Antibody Fv variants against a DUF4326 domain-containing protein

The target sequence, from a DUF4326 domain-containing protein: MTPTRIQRRRTKGWRMPDGAIYVGRPTKWGNPFRPVFGDGEWWAQDENDVRYPLLFNNRDEALRKCVSLYWCELVQWTENRFRLPELSGHDLACWCPLDQPCHADVLLELANHEGTADDPQH

The starting Fv: VH: QVQLQESGAGLVKPSETLSLTCGVAGGSESGYVWSWIRQPPGKGLEWIGEIISNDYTDYNPSLKSRVTISVDTSKSQFSLKLSSVTAADTAVYYCARRDRIYGGRPRKDYWGQGTLVTVSS VL: DIQMTQSPSILSASVGDRVTITCRASQSSYTLYAWYQQKPGKAPTLVIYDSSNLASGVPSRFSGTESGTEFTLTISSLQPDDFATYYCQQSDPASITFGQGTKLEIK

A model of the two together, with the target as the first chain:
């Protein structure tokens, strides 16, 4: 079975599927970059309120930038890159709609790519 | 200010091991990415590999079977070994530290000046 | 794997010109690009990181943009100090690669 992204929902009766891992805030996997609208423009903004400009100024581009920053600035530069095997083989859940960019898409690809799982024989 | 300097033999015989050390001066903080990059004369840049958090290595797949990168924190050094060299491994070898500036400061990378290593019979 | 192609290989221009150098990826991804400048006999220096951010000490005449699989470096008004070779780099940990280089020469 190929692991997939799951949208966590607040609807009555919704339950986290068995074996799924929540990767949103405030877990160590959460994306601290978020889209913001301020001063008449869209930005990607980090947890220290630093704003990152966009080439094309709209909300969808801000979302994409947040995911790219997550990948290129956080996962790449921290020990989390080497903890990705914890996620291997698991569906990953966050609140993001499935038709929008989400950091969980990055985590799915990285955690299930060849060379990320430990070899139990070596 | 951080300064990096490559050192090692400038001439290596075919089939032997190329060995370089990068010395780090001017302060060192954990959590950085330490890289080796090479450039054959008159050609472009090629990433060799890196060590992350002083423990985790990642290598260019085309070189992975011959490359070892290691760190000696007590000496503020990190090293490259490339085994079984051929003339194709003749290049200027650079060490580098990728520096992340949190809080919106512009990023700055630190590179050594480079050292030419020639593989010649 | 993502392949990338940098163009042109050589670009001739005059002081004051606006120049653009392009790097194209074979497929879309969330990776961001860096641009490096290298002068003869010197180590590369970072110009742009994360596709559009200026590195420390880089003049504002440099800018980076992205659109789909295309990543560009623009120098808005070329200065004598800008004649050098430029390399793009993708920062995908699974595929850290440099473009082939663009030599920017005085016309």
């Amino acid at each position: 079975m190929t692991p997939t992204r799951i949208q966590r929902r607040r609807t009555k009766g919704w339950r986290m599927p068995d074996g799924a891992i929540y990767v949103g805030r405030p877990t160590k996997w959460g994306n601290p970059f978020r889209p913001v609208f301020g001063d008449g423009e869209w930005w990607a903004q980090d947890e220290n309120d630093v704003r990152y400009p966009l080439l094309f100024n709209n909300r969808d581009e801000a979302l994409r930038k947040c995911v790219s920053l997550y990948w290129c600035e956080l996962v790449q530069w921290t020990e989390n890159r080497f903890r990705l095997p914890e996620l291997s083989g698991h569906d990953l859940a966050c609140w993001c709609p499935l038709d929008q960019p989400c950091h969980a898409d990055v985590l799915l690809e990285l955690a299930n790519h060849e060379g990320t799982a430990d070899d139990p024989q070596h | 200010q951080v300064q990096l300097q490559e050192s090692g033999a400038g001439l290596v015989k075919p089939s032997e091991t190329l060995s370089l050390t990068c010395g780090v001066a001017g302060g060192s903080e954990s959590g950085y990415v330490w890289s080796w990059i090479r450039q054959p004369p008159g050609k472009g840049l090629e990433w060799i590999g890196e060590i992350i958090s002083n423990d985790y290595t990642d290598y260019n797949p085309s070189l992975k079977s011959r490359v070892t990168i290691s760190v000696d924190t007590s000496k503020s050094q990190f090293s490259l070994k490339l085994s079984s060299v051929t003339a194709a491994d003749t290049a200027v070898y650079y060490c580098a530290r990728r520096d992340r500036i949190y809080g919106g400061r512009p990023r700055k990378d630190y590179w050594g000046q480079g050292t030419l290593v020639t593989v010649s019979s | 794997d993502i392949q990338m192609t940098q163009s042109p290989s050589i670009l001739s221009a005059s002081v004051g010109d606006r120049v653009t150098i392009t790097c194209r990826a074979s497929q879309s991804s969330y990776t961001l690009y860096a641009w490096y400048q290298q002068k003869p006999g010197k180590a590369p220096t970072l110009v742009i990181y994360d596709s559009s951010n200026l590195a420390s000490g880089v003049p504002s005449r440099f800018s980076g943009t992205e659109s789909g699989t295309e990543f560009t470096l623009t120098i808005s008004s070329l200065q004598p100090d800008d004649f050098a070779t430029y390399y793009c780099q993708q920062s995908d940990p699974a595929s850290i690669t440099f473009g082939q280089g663009t030599k920017l020469e005085i016309k």

The site is largely helical. At the start, VL meets target residues from R64 to Q76 and reaches L55, P101 and V106, while VH meets E73, W77, R81 and F82. Binder residues carry a VH or VL label, unlabelled residues are the target's, and numbering is sequential along each chain. Every structure and effect on binding here comes from computation, not experiment.

1. Does VL A94→I give the target a stronger partner than the starting design? Yes, a stronger one is predicted. The CDR-L3 alanine has no steady contact, whereas isoleucine rests against W71, E109, L110 and H113, probably covering nonpolar surface that a methyl group cannot reach. This candidate becomes the working design.

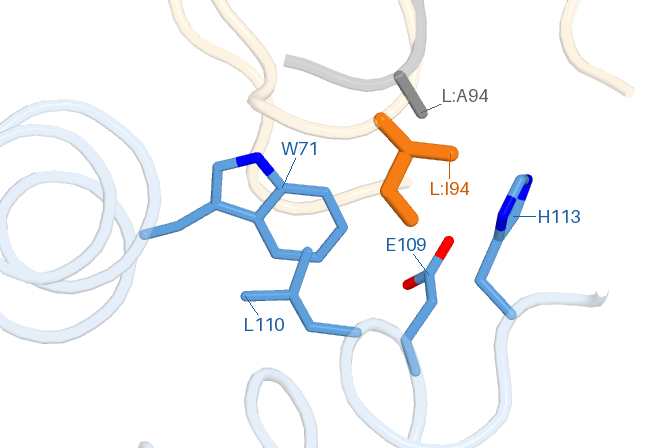
VL A94→I, with the old side chain gray, the new one orange, and target W71, E109, L110 and H113 blue. Dashes in these pictures mark polar contacts in a single prediction; the text follows the consensus of the predictions, so the two can differ.

2. Is VH D99→F likely to harm binding? Yes, harm is predicted. The CDR-H3 aspartate only grazes W77, and phenylalanine finds no lasting contact. Elsewhere, VL Y30 loses V106, but the contacts offer no clear explanation.

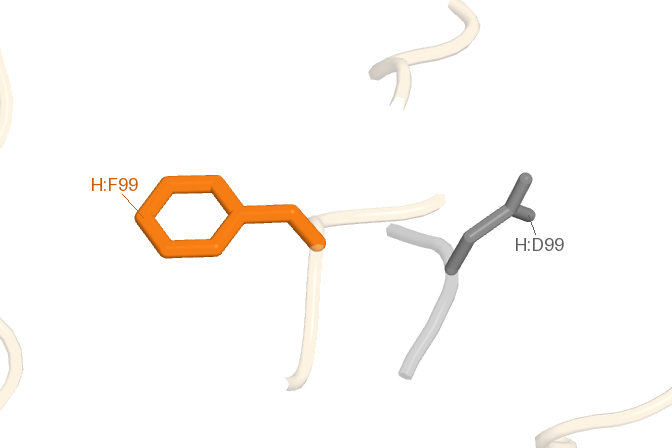
VH D99→F, with the old binder laid onto the new pose and no target residue close enough to draw.

3. Up, down or flat: where does binding go after VL Y30→L? Down, by prediction. The CDR-L1 tyrosine lies against R64, V67, S68, W71, P101 and V106, and its backbone hydrogen-bonds to S68. The leucine candidate yields no reliable pose, so blaming lost ring contacts is tentative.

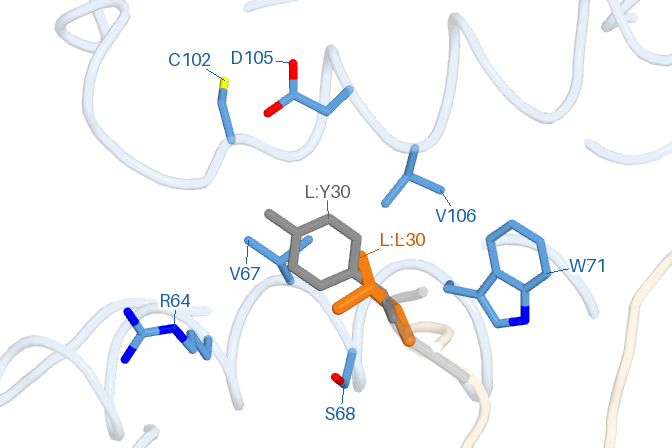
VL Y30→L amid target R64, V67, S68, W71 and V106.

4. Following VL T31→S, how does the binder compare with the working design? It is predicted to bind better, and serine is kept. Threonine brushes W71 and C72, and serine just as lightly meets S68 and C72. Any benefit may be indirect: VL D50 gains a salt bridge to K65, although VH D58 loses its own to R81.

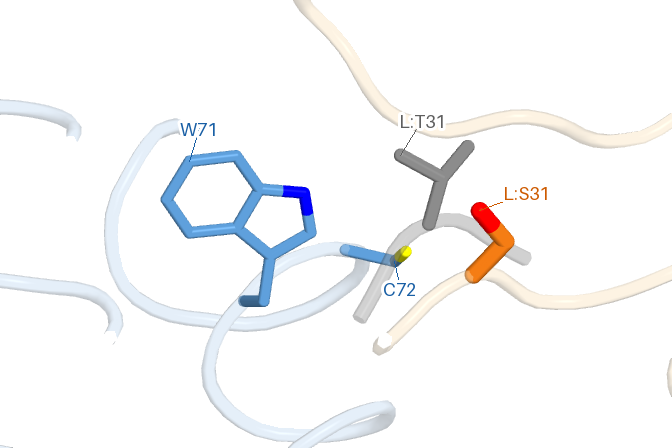
VL T31→S beside target W71 and C72.

5. Does VL Y30→I make a stronger partner? No, a far weaker one is predicted. Tyrosine's broad contact shrinks to a light touch on V106, the pose shifts, and VH Y102 leaves F33. As with leucine, a smaller aliphatic group seems unable to replace the aromatic ring.

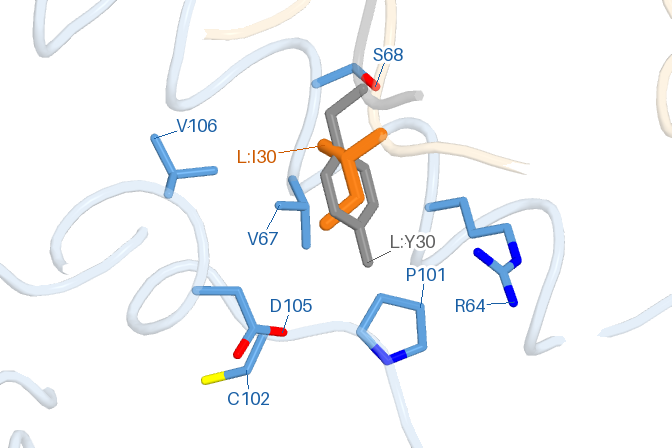
VL Y30→I amid target R64, V67, S68, P101 and V106.

6. Is VL P93→I likely to hurt binding? Yes, it is expected to. The CDR-L3 proline sits against W71, C72 and Q76. Isoleucine keeps W71 but trades the others for V106, E109 and L110, while VL Y30 loses V106. Proline's rigid ring may hold the loop in a better position.

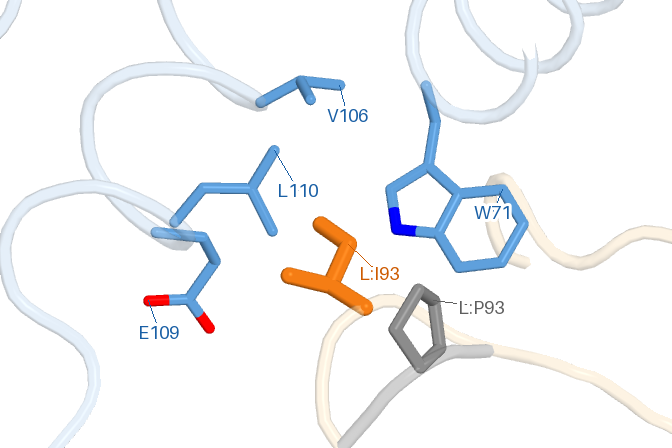
VL P93→I near target W71, V106, E109 and L110, with the old binder laid onto the new pose.

7. Is binding up, down or flat after VH Y102→D? About flat in the model, so tyrosine stays. At this CDR-H3 position it contacts F33, D46 and L74 and hydrogen-bonds to E47, while aspartate holds nothing steadily. The contacts do not explain why that loss costs so little.

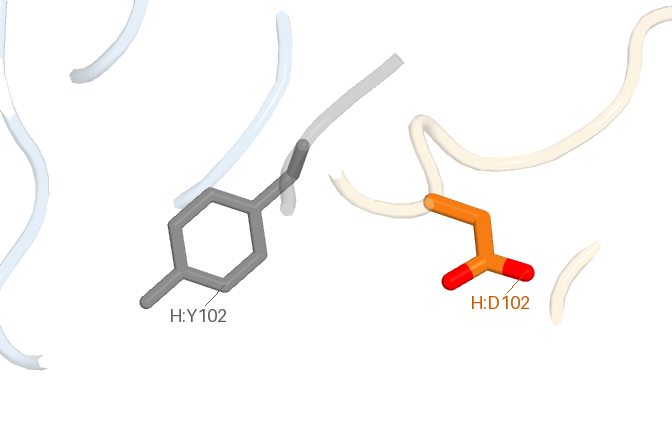
VH Y102→D, with the old binder overlaid on the new pose and no target residue near enough to show.

8. How does VL S91→L compare with the working design? It is predicted to bind far better, and leucine is carried forward. Both residues merely skim C72 from CDR-L3, though VH S53 gains contact with W77. That hardly accounts for so large a gain; leucine may instead support the loops from within the Fv.

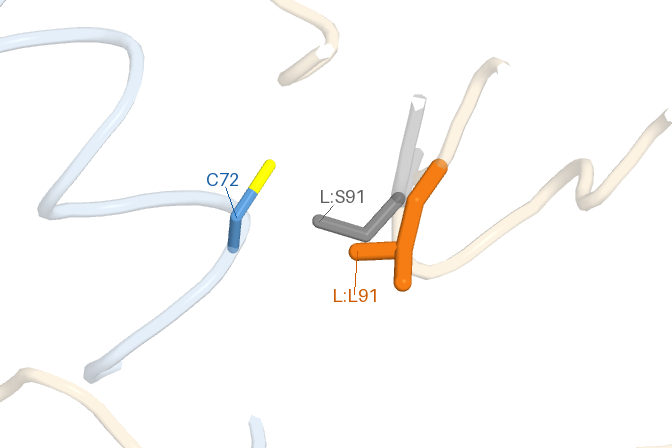
VL S91→L beside target C72.

9. Does the target get a stronger partner from VH R100→G? No, a roughly equivalent one is predicted, and arginine stays. It hydrogen-bonds from CDR-H3 to the E73 backbone and leans on W77, whereas glycine scarcely reaches E73. New contacts, from VH I101 to Y52 and from VL L32 to K65 and S68, may compensate.

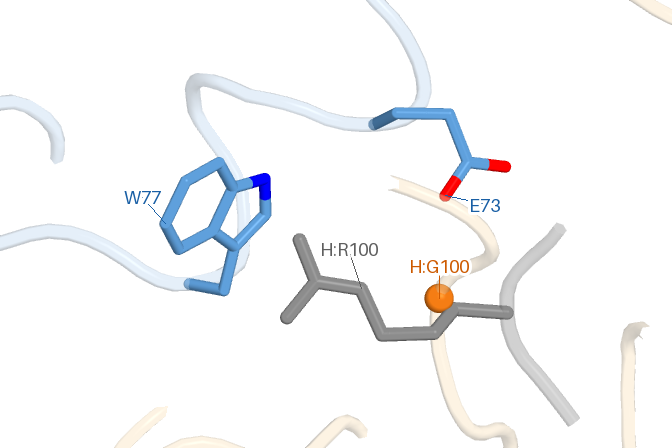
VH R100→G beside target E73 and W77.

10. Is VH G103→V likely to be harmful? Yes, computed binding falls. The glycine backbone hydrogen-bonds to Y52, on a target strand, while valine makes no stable contact. Neighbouring VH Y102 also loses F33 and D46, suggesting that a branched side chain disturbs the shape of CDR-H3.

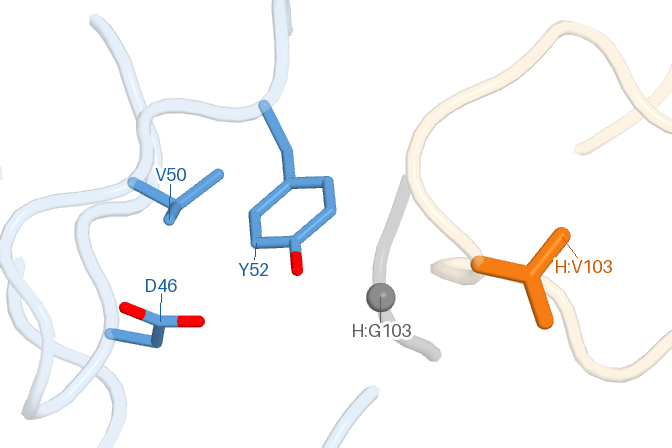
VH G103→V near target D46, V50 and Y52.

11. Up, down or flat: binding after VL S52→D? Down, as modelled. The CDR-L2 serine grazes L55, whereas aspartate contacts L54 and forms a salt bridge with K65. However, the pose shifts and VH I52 and VH S53 leave W77, which may outweigh the new charge pair.

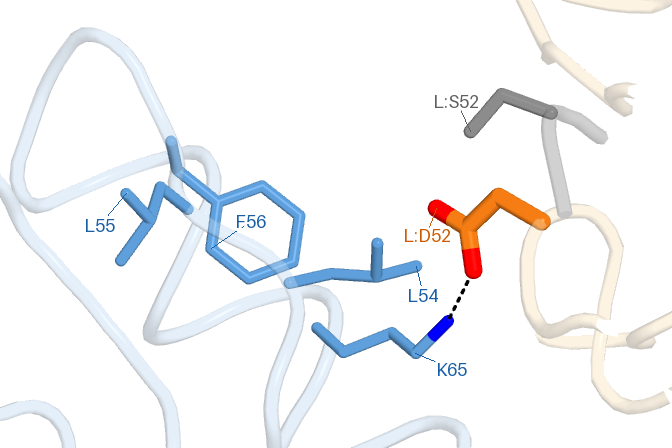
VL S52→D near target L54, L55, F56 and K65.

12. Following VL D50→Y, how does the binder compare? It is predicted to bind far worse. Tyrosine contacts L69 and hydrogen-bonds to E73, but gives up aspartate's salt bridge to K65, which pairs with VL E66 instead. CDR-H2 contacts also fall away, so a compact acid seems to fit this CDR-L2 position better.

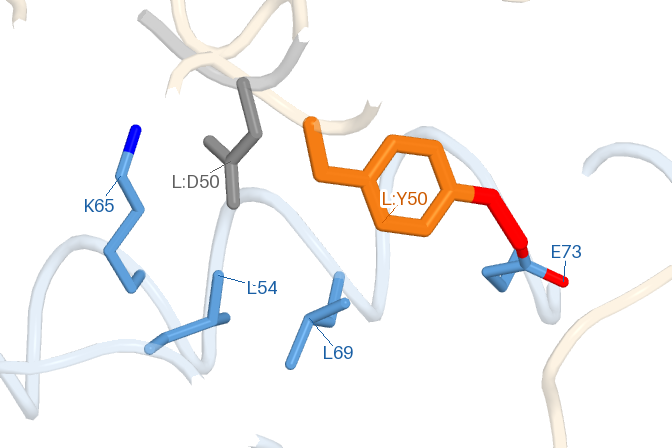
VL D50→Y near target L54, K65, L69 and E73.

13. Does VL I94→R give the target a stronger partner? No, a weaker one is expected. Arginine forms a salt bridge with E109 and keeps L110 and H113, but loses isoleucine's contact with W71. Alanine lacks that contact too, suggesting that nonpolar coverage matters more here than charge pairing.

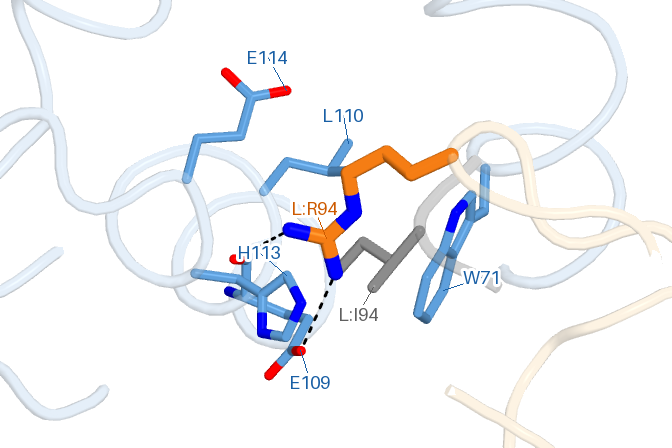
VL I94→R amid target W71, E109, L110 and H113.

14. Is VH R100→Y likely to damage binding? Yes, a large loss is predicted. Tyrosine rests on E73 without arginine's hydrogen bond or its contact with W77. Since glycine gives these up at little cost, the likelier problem is accommodating a bulky, rigid ring.

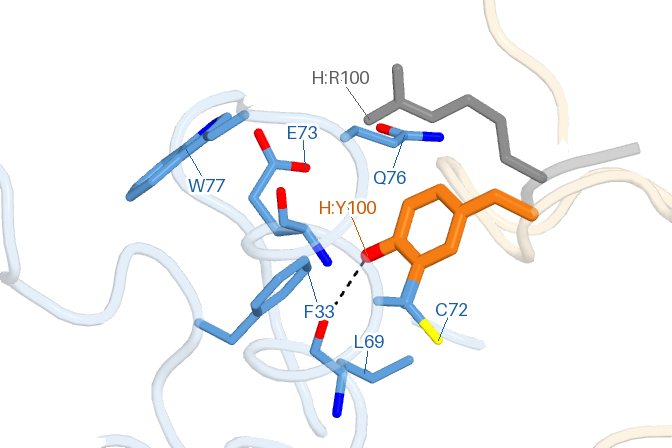
VH R100→Y amid target L69, C72, E73, Q76 and W77.

15. Does binding go up, go down or stay flat with VH Y56→R? It stays about flat by prediction, and the working design is unchanged. The CDR-H2 tyrosine lies against R81 and F82, while arginine only brushes Q76, L84, L110 and T116. The aromatic contact appears dispensable.

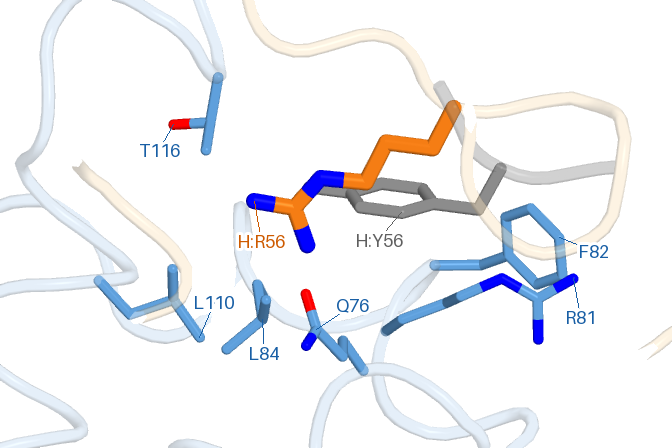
VH Y56→R near target Q76, R81, F82, L84, L110 and T116.

16. With VL S31→E, how does the binder compare with the working design? It is predicted to bind far worse. Serine lightly touches S68, W71 and C72, and glutamate only C72. Elsewhere, VH R100 loses its hydrogen bond to E73 and VH I52 leaves Q76. With threonine also trailing serine, this CDR-L1 position seems to favor a small side chain.

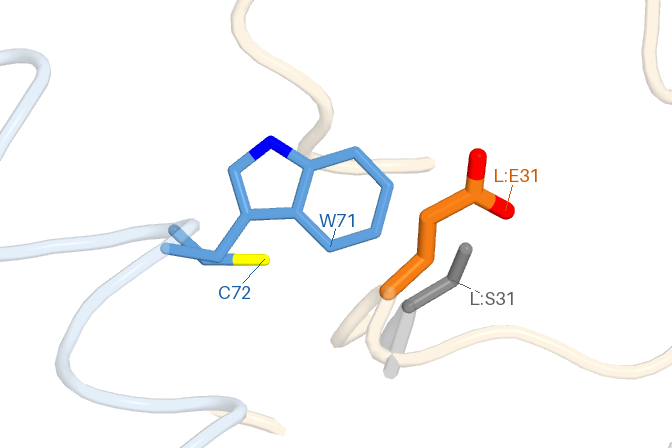
VL S31→E beside target W71 and C72.

17. Does VL P93→S make a stronger partner? No, a much weaker one is predicted. Serine stays against W71 and adds a hydrogen bond to it, but loses proline's contacts with C72, Q76 and L110. As with isoleucine, the missing ring shape and rigidity are a plausible cause.

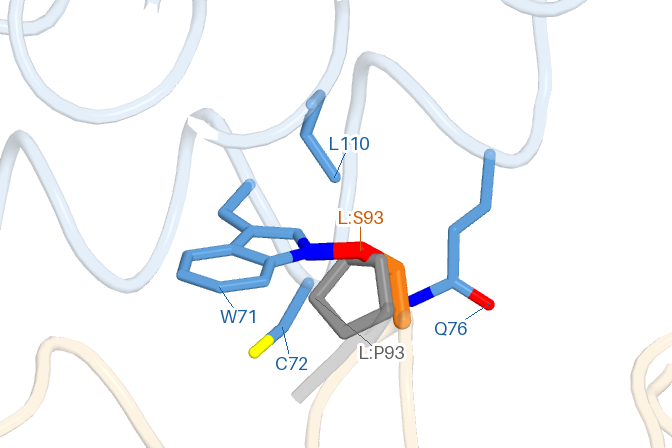
VL P93→S amid target W71, C72, Q76 and L110.

The best design overall is candidate 8, which carries the mutations VL T31→S/S91→L/A94→I and is predicted to bind far better than the start, with a confidently modelled interface.

Its sequence: VH: QVQLQESGAGLVKPSETLSLTCGVAGGSESGYVWSWIRQPPGKGLEWIGEIISNDYTDYNPSLKSRVTISVDTSKSQFSLKLSSVTAADTAVYYCARRDRIYGGRPRKDYWGQGTLVTVSS VL: DIQMTQSPSILSASVGDRVTITCRASQSSYSLYAWYQQKPGKAPTLVIYDSSNLASGVPSRFSGTESGTEFTLTISSLQPDDFATYYCQQLDPISITFGQGTKLEIK

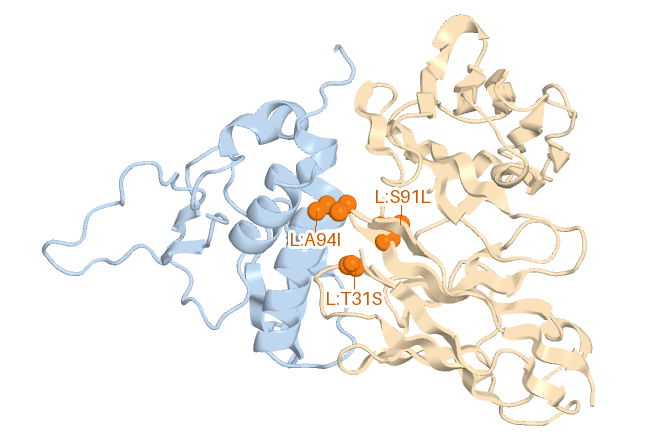
The final complex, with the target pale blue, the binder pale orange and the VL T31→S/S91→L/A94→I side chains as orange spheres.

What does this target want from a binder? The predictions favor close, largely nonpolar coverage around W71: an aromatic tyrosine at VL 30, proline at VL 93, and isoleucine at VL 94 reaching toward L110 and H113. They also favor aspartate at VL 50 opposite K65, along with a small serine at VL 31 and a hydrophobic leucine at VL 91, although these last two hardly touch the target.

VH covers E73, W77 and Y52, and here the predictions favor keeping glycine at VH 103 and aspartate at VH 99. They tolerate VH Y56→R, VH R100→G and VH Y102→D individually, despite the lost contacts. They disfavor phenylalanine at VH 99, tyrosine at VH 100 or VL 50, aliphatic replacements at VL 30, and the charges tried at VL 31, 52 and 94. In these models, a new salt bridge or hydrogen bond is no guarantee of better binding when existing packing is lost with it.